User: What chemical problem does the site on this RusA-like resolvase from Caudoviricetes pose?

Advisor: It centres on an alanine-rich helix edged with lysine and arginine, so a binder must cover a shallow nonpolar patch while accommodating the charges around it. Every structure and binding effect described here is a computed prediction, not a measurement.

User: The starting design is a 63-residue minibinder.

Target: MTGEEWSLWLHRTNILTNNDRKHFHDKGHKDAKAALKALGAAKARQIGRFERVRMDVEVSYPPRVYMDAANLQATMKVYVDGMTSLGGPRNPDVGFLKDDSDKFFSGPFIDWSGWPSGRESMFHFWIRLTPLDPWVKPPKPHYL

Starting binder: MELTKKEEKLVASIISTLVMEKILNKGPNADKEEVKKDIKEEMEFIKELAKKVVKEEEEEEKK

This is the structural model for those sequences.
């Protein structure tokens, strides 16, 4: 199975961060969450299905914006939720995975690209899906 | 398809973001009419998606 790669350009108004819990009830946050879910679902229609996949993400920030890549986990989680929940197992023609549980989905793993996005107010996410071998239950860890 | 005011705003937001993404990915070869055609072909899906997302939001607010 061949992997997939694509660009996702998001205006700063569509960015969710882990530190903005109070904003989740805001109109602006609700609009961003809705848009992210919709964008994820739209992308899922374009890509093939995977048995199991890893998602890696490289993020570039707008000029003169500095933040930790880990804070963008909230944005990517909503985007992936859109990719799976709006095209889940009941709609195989739309969904890209059976579900987003650990047996089928690894990630998203988000790293800084080291470079600005090059466009004011725009975040750039380079997203890569890598096919994984089917999940196999590992040996019991020594600490359990 | 009939859309509420809230659903129409969400559709407009999705379209704006998709248009921006298509233009940025195609670069100087982007043709606005081709982009509009691509979006028009997906319009019913986008409308259905907006309705589903708004419904999820309303259910979450009840909790």
């Amino acid at each position: 199975m061949t992997g997939e790669e694509w660009s996702l350009w998001l205006h700063r108004t569509n960015i969710l961060t882990n530190n903005d819990r109070k904003h989740f009830h805001d109109k602006g946050h609700k609009d961003a969450k809705a848009a992210l879910k919709a964008l994820g679902a739209a992308k899922a229609r374009q890509i093939g299905r995977f048995e199991r996949v890893r998602m890696d993400v490289e993020v570039s920030y707008p000029p003169r914006v500095y933040m930790d890549a880990a804070n963008l986990q909230a944005t990517m989680k909503v985007y992936v939720d859109g990719m799976t929940s709006l095209g889940g197992p009941r709609n195989p023609d739309v969904g890209f995975l059976k579900d987003d549980s650990d047996k089928f989905f690894s990630g998203p793993f988000i790293d800084w690209s080291g470079w600005p996005s090059g466009r004011e107010s725009m975040f750039h996410f380079w997203i890569r899906l890598t096919p994984l071998d089917p999940w196999v239950k590992p040996p019991k860890p020594h600490y359990l | 398809m009939e859309l509420t005011k809230k659903e129409e705003k969400l559709v407009a937001s999705i379209i704006s973001t998709l248009v921006m993404e298509k233009i940025l990915n195609k670069g100087p070869n982007a043709d606005k009419e081709e982009v509009k055609k691509d979006i028009k072909e997906e319009m019913e899906f986008i409308k259905e998606l907006a309705k589903k997302v708004v419904k999820e939001e309303e259910e979450e607010e009840k909790k």

How do they meet?

Advisor: The binder's first helix lays L10, I14, T17 and L18 along target A34, A38 and L39. Its second brings F45, L49 and V53 to the same target helix, then pairs glutamates with lysines.

User: What happens with L to F at position 10 and K to Y at position 52 of the binder?

Advisor: This variant is expected to be a weaker binder than the start, which remains the running best. The original L10 rests on target A34, and K52 on target L86. Aromatic rings may fit there less easily, but the variant has no reliable pose to check.

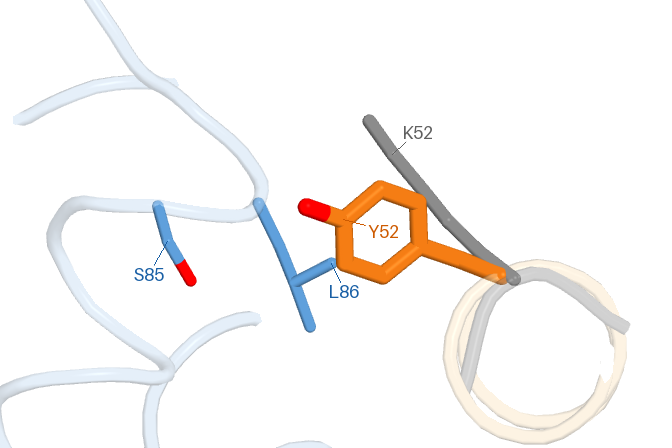
K to Y at position 52 near target S85 and L86, overlaid on the earlier pose, with the old side chain gray, the new orange and target residues blue. In every panel, a dashed line is a polar contact in that particular model; the discussion ignores those that don't recur across predictions.

User: And L to A at position 10 with F to R at position 45?

Advisor: The pair is predicted to be very damaging. Binder F45 covers target A41, A42 and R45, so arginine would bring like charges together, while alanine offers target A34 less surface. Both are inferences, since the placement is uncertain.

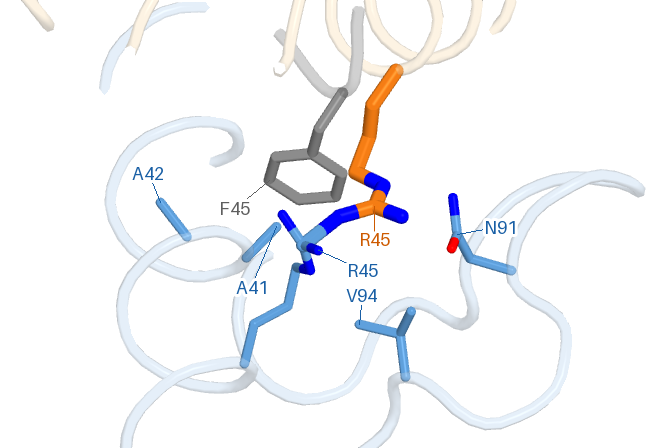
F to R at position 45, beside target A41, A42 and R45.

User: What about F to L at position 45 with E to I at position 61?

Advisor: Weaker binding is expected, with no dependable pose. Leucine offers less surface than the ring, and isoleucine cannot keep binder E61's salt bridge to target K30. Either could matter.

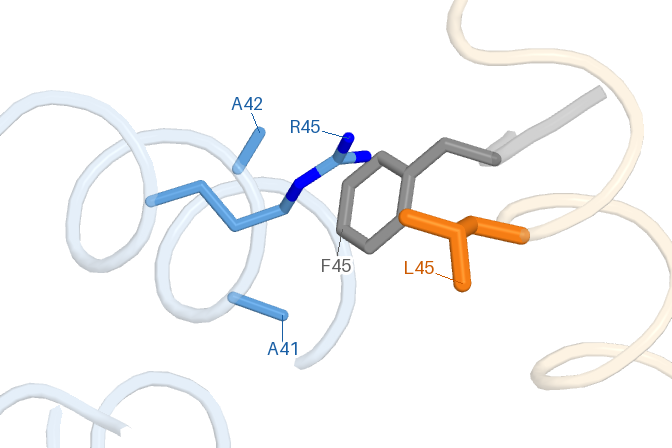
F to L at position 45, with target A41, A42 and R45.

User: How do I to E at position 14 and F to N at position 45 fare?

Advisor: They are predicted to be severely damaging. Binder I14 lies against target A38, and both substitutions put polar groups where nonpolar ones meet alanines. Burying them would probably be costly, though no clear pose emerges.

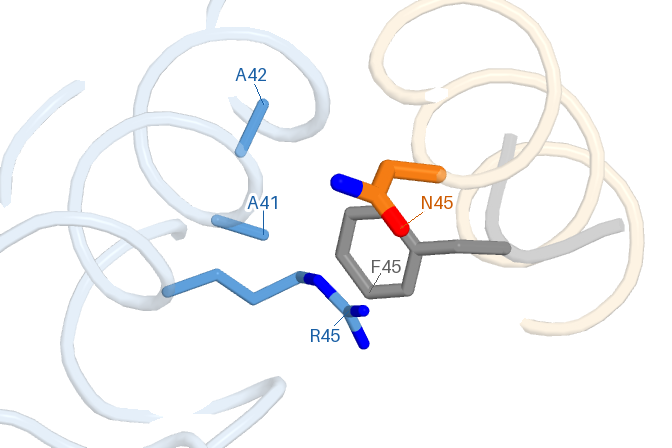
F to N at position 45, overlaid on the earlier pose by target A41, A42 and R45.

User: What comes of E to T at position 42 and E to Q at position 57?

Advisor: This is expected to be a stronger binder, and it becomes the running best. Binder E57 only grazes target K30, whereas Q57 hydrogen-bonds to its backbone, as an amide can and a carboxylate cannot at a carbonyl. Binder L10 and I14 also gain target A35, while L24 leaves target W9 and R119. Position 42 makes no lasting contact either way, but its contribution cannot be excluded.

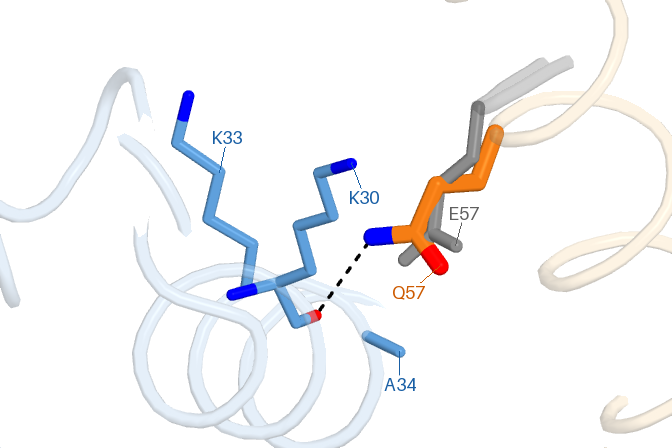
E to Q at position 57, near target K30, K33 and A34.

User: What about E to Q at position 7, E to L at position 21, F to E at position 45 and Q to E at position 57?

Advisor: Together they are predicted to be damaging. Binder L21 trades glutamate's bonds with target K43 and Q46 for contact with target L10, N14 and L39, and the pose shifts. Binder E45 pairs with target R45 but leaves A42, and E57 swaps the backbone bond for target K33 and K37. Position 7 stays uninvolved. New salt bridges apparently do not guarantee improvement.

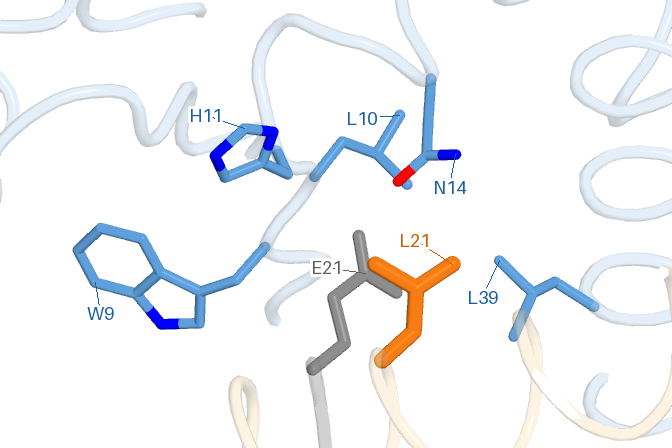
E to L at position 21 near target L10, N14 and L39, with the old binder overlaid on the new pose.

User: And L to F at position 18, F to W at position 45, E to D at position 56 and E to V at position 61?

Advisor: A much weaker binder is expected. Binder W45 spreads onto target G88 and P89, but F18 loses target L39, and D56 and V61 give up salt bridges to target K37 and K30. Those losses may outweigh the larger ring's coverage.

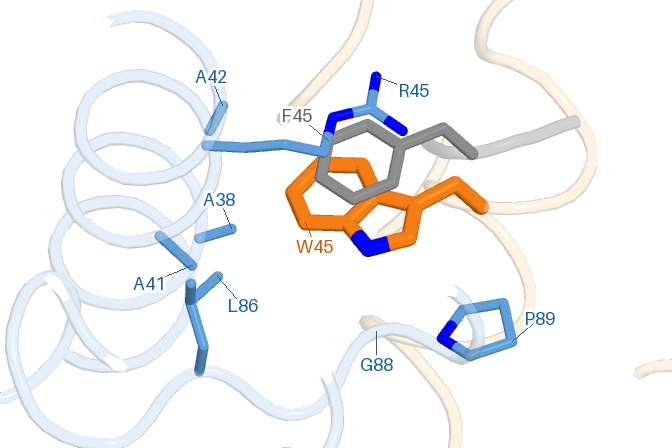
F to W at position 45, among target A42, R45, G88 and P89.

User: How about I to H at position 14 with E to W at position 60?

Advisor: These are predicted to be highly damaging. Histidine puts a polar ring where binder I14 meets target A35 and L39, and tryptophan removes the charge pairing E60 with target K37. Without a trustworthy pose, the cause stays open.

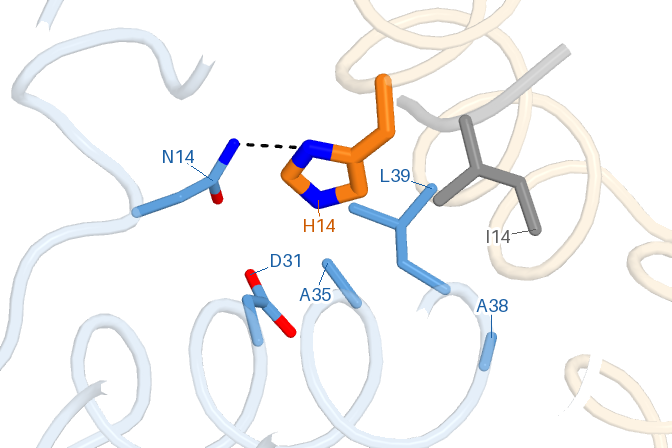
I to H at position 14, near target A35, A38 and L39.

User: What follows from L to R at position 10, L to H at position 18, E to A at position 56 and E to L at position 61?

Advisor: Expected binding is far weaker, and the binder cannot be placed reliably. The leucines covering target A34, A35, L39 and A42 turn polar, while the glutamates serving target K37 and K30 turn nonpolar, plausibly mismatching both regions.

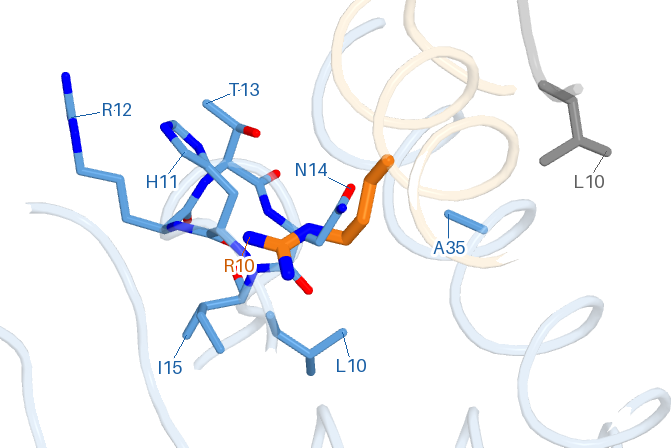
L to R at position 10, overlaid on the earlier pose near target N14 and A35.

User: And E to R at position 21 with E to M at position 56?

Advisor: The combination is predicted to be very damaging. Binder E21 and E56 pair with target K43 and K37. Methionine cannot do that, and arginine might repel K43, although the pose is unresolved.

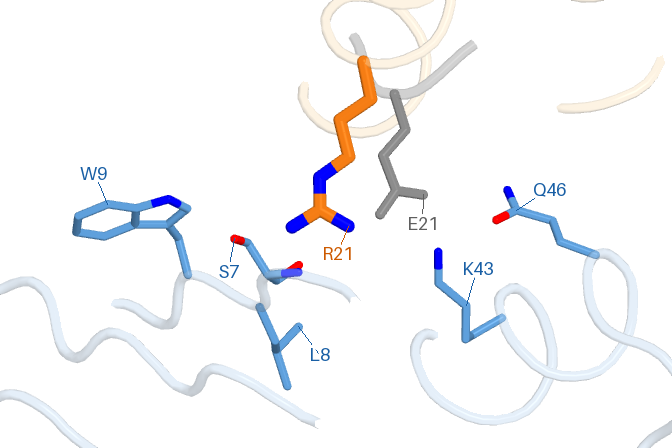
E to R at position 21, overlaid on the earlier pose near target W9, K43 and Q46.

User: What about L to S at position 10 with L to M at position 49?

Advisor: That variant is expected to be a far weaker binder. Serine would leave target A34 and A35 less covered, and flexible methionine may sit differently from leucine on target A38. No firm pose distinguishes these possibilities.

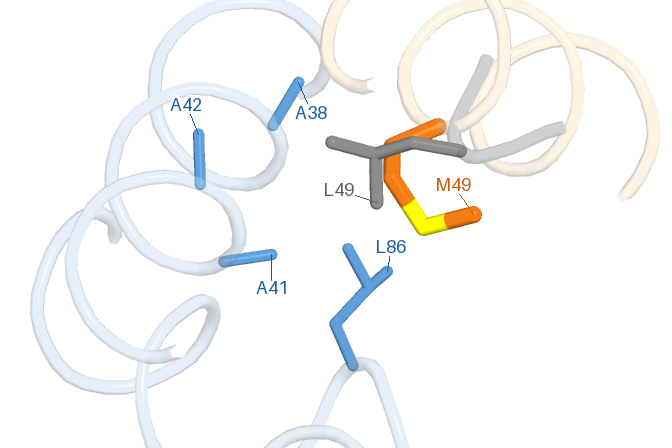
L to M at position 49, beside target A38, A41 and L86.

User: How do K to I at position 22 and Q to G at position 57 compare?

Advisor: They are predicted to be damaging. Either residue at binder position 22 merely brushes target Q46, but glycine loses the bond to target K30's backbone and tends to loosen helices. That makes position 57 the likelier cause.

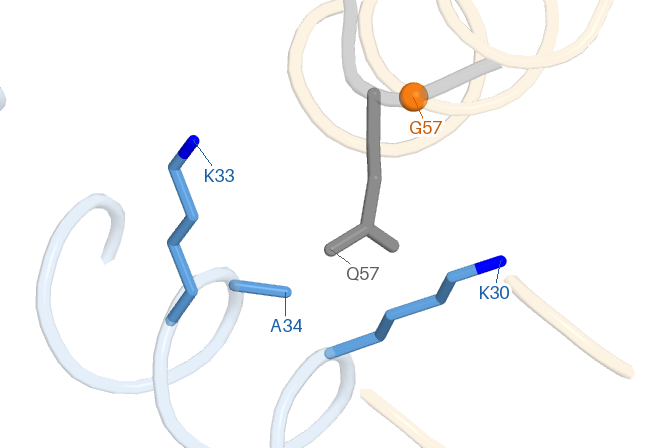
Q to G at position 57, near target K30, K33 and A34.

User: And L to F at position 10, L to F at position 18, E to K at position 21 and Q to E at position 57?

Advisor: A much weaker binder is expected, without a credible pose. Rings replace the leucines on target A34, A35, L39 and A42, the charge facing target K43 reverses, and the amide bonded to target K30 disappears. Their effects cannot be separated.

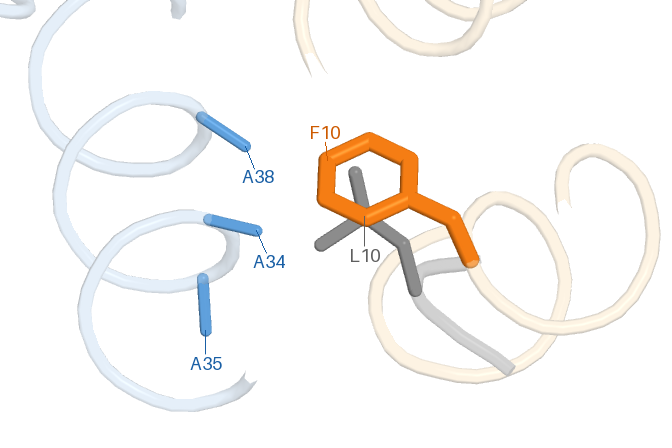
L to F at position 10, by target A34, A35 and A38.

User: What about L to I at position 10 with I to F at position 14?

Advisor: The pair is predicted to be severely damaging. The old residues cover target A34, A35 and L39. Both replacements are nonpolar too, so shape may be the trouble, though the placement is too uncertain to tell.

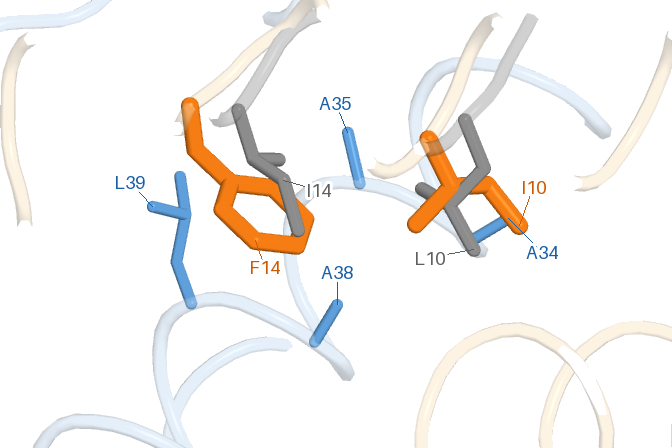
L to I at position 10 and I to F at position 14, facing target A34, A35, A38 and L39.

User: And I to V at position 14 with E to N at position 21?

Advisor: This variant is expected to be a far stronger binder and takes over as the running best. Binder N21 leaves target K43 and Q46 to lie against target L8 and W9, hydrogen-bonding to W9's backbone. Binder N25 now bonds to the backbone of target S7, and L24 regains target W9 and R119. Binder V14 touches the target helix only lightly. Perhaps its smaller size lets the amides reach the strand, but neither substitution appears alone.

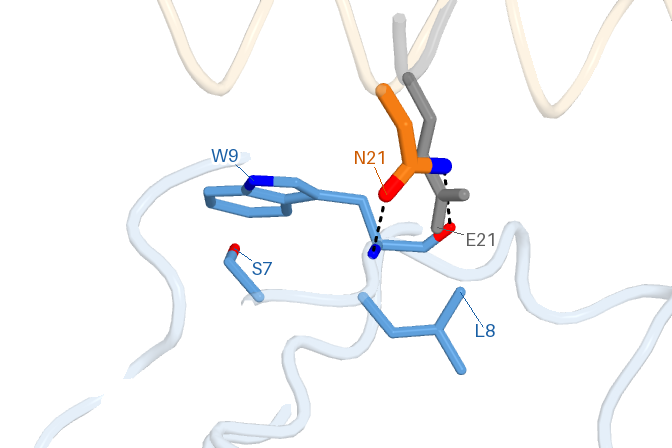
E to N at position 21 beside target S7, L8 and W9, with the old binder overlaid on the new pose.

User: What happens with T to F at position 17 and V to I at position 53?

Advisor: They are predicted to be damaging. Binder F17 keeps target L39 and adds N14 and A35, while I53 extends from target A34 to K37, A38 and L86. These broader contacts do not explain the setback.

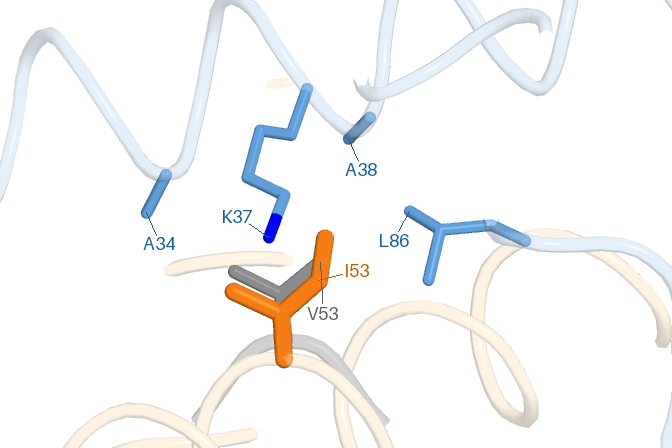
V to I at position 53, among target A34, K37, A38 and L86.

User: How about S to R at position 13, F to Y at position 45, V to I at position 53 and E to D at position 61?

Advisor: The set is predicted to be advantageous, giving a new running best. Where serine hardly reaches, binder R13 hydrogen-bonds to target N14 and the backbone of T13, and lies across target D31 and A35. Binder Y45 leaves target A42 but stays on R45 and bonds to L86's backbone, presumably through its hydroxyl. Binder D61 keeps the salt bridge to target K30. Binder I53 makes the same contacts as in the previous variant, which casts suspicion on F17 there.

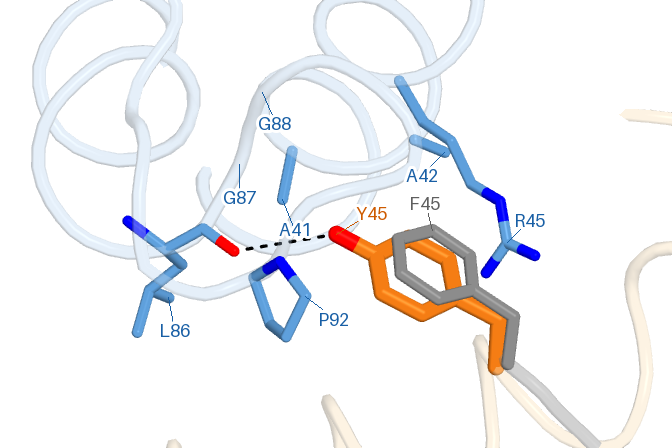
F to Y at position 45, near target A42, R45 and L86.

User: And V to M at position 14 with D to Y at position 61?

Advisor: Far weaker binding is expected. Binder M14 keeps target A38 but loses A35, while Y61 rests against target H25 and K30 without the salt bridge. Poorer fit and lost charge pairing could both contribute.

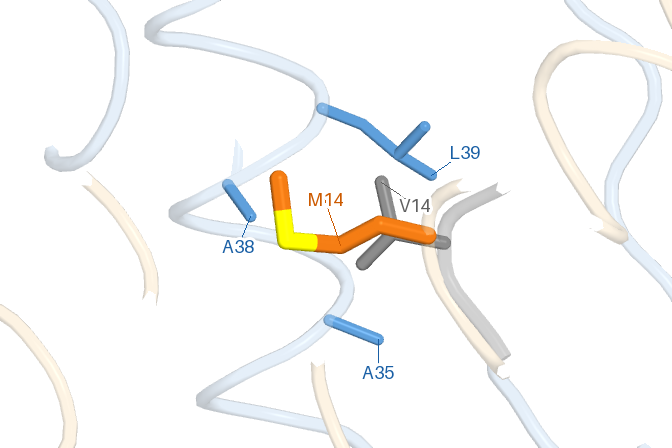
V to M at position 14, facing target A35, A38 and L39.

User: What about R to Q at position 13, N to H at position 21, N to G at position 25 and I to V at position 46?

Advisor: These are predicted to be very damaging. Binder Q13 keeps target N14 and A35 but loses T13 and D31, and G25 loses the hydrogen bonds to target S7 and W9. Binder H21 preserves the bond to target W9's backbone, and V46 drops only a faint touch on target A42. Positions 13 and 25 therefore seem the likelier causes.

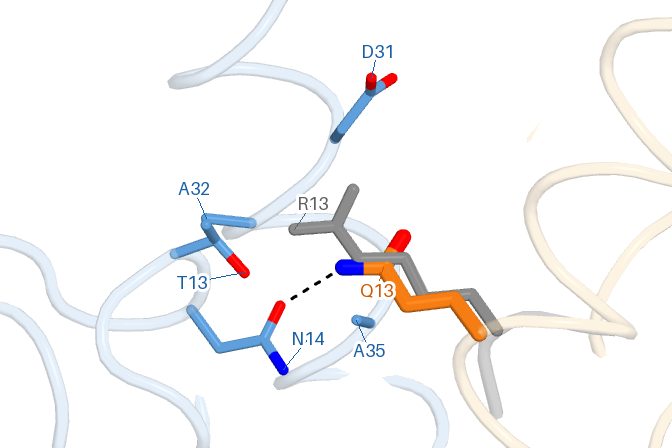
R to Q at position 13, near target T13, N14, D31 and A35.

User: Which design is best overall?

Advisor: The one carrying R13, V14, N21, T42, Y45, I53, Q57 and D61. It has a confidently modelled interface and is expected to be a far stronger binder than the start.

Final binder: MELTKKEEKLVARVISTLVMNKILNKGPNADKEEVKKDIKETMEYIKELAKKIVKEQEEEDKK

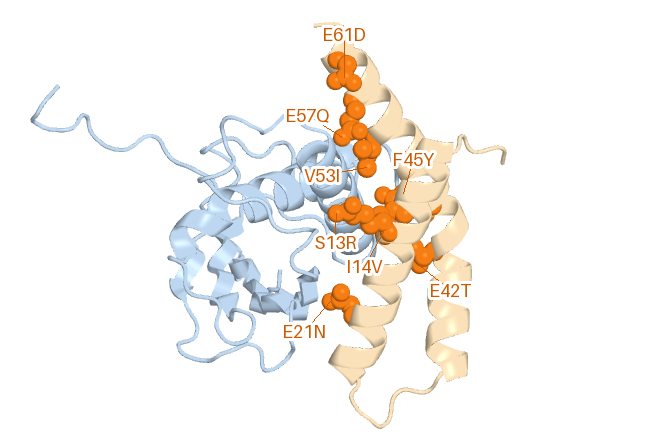
The final complex, with the target pale blue, the binder pale orange and side chains differing from the start as orange spheres.

User: So what does this target want from a binder?

Advisor: The predictions favor aliphatic side chains of modest size over the target's A34 to A41 stretch: binder L10, V14, L18, L49 and I53, with T17 alongside. Around them, they favor hydrogen bonds to the target's backbone: binder N21 and N25 to the strand at S7 and W9, R13 to T13, Y45 to L86 and Q57 to K30. Binder M20 and L24 cover target W9, and acidic residues at binder positions 56 and 61 meet target K37 and K30.

Because substitutions come in groups, individual preferences remain inferences. The patterns to avoid are polar or aromatic residues at binder positions 10, 14 and 18, loss of the acids at 56 and 61, and glycine in place of the amides at 25 and 57.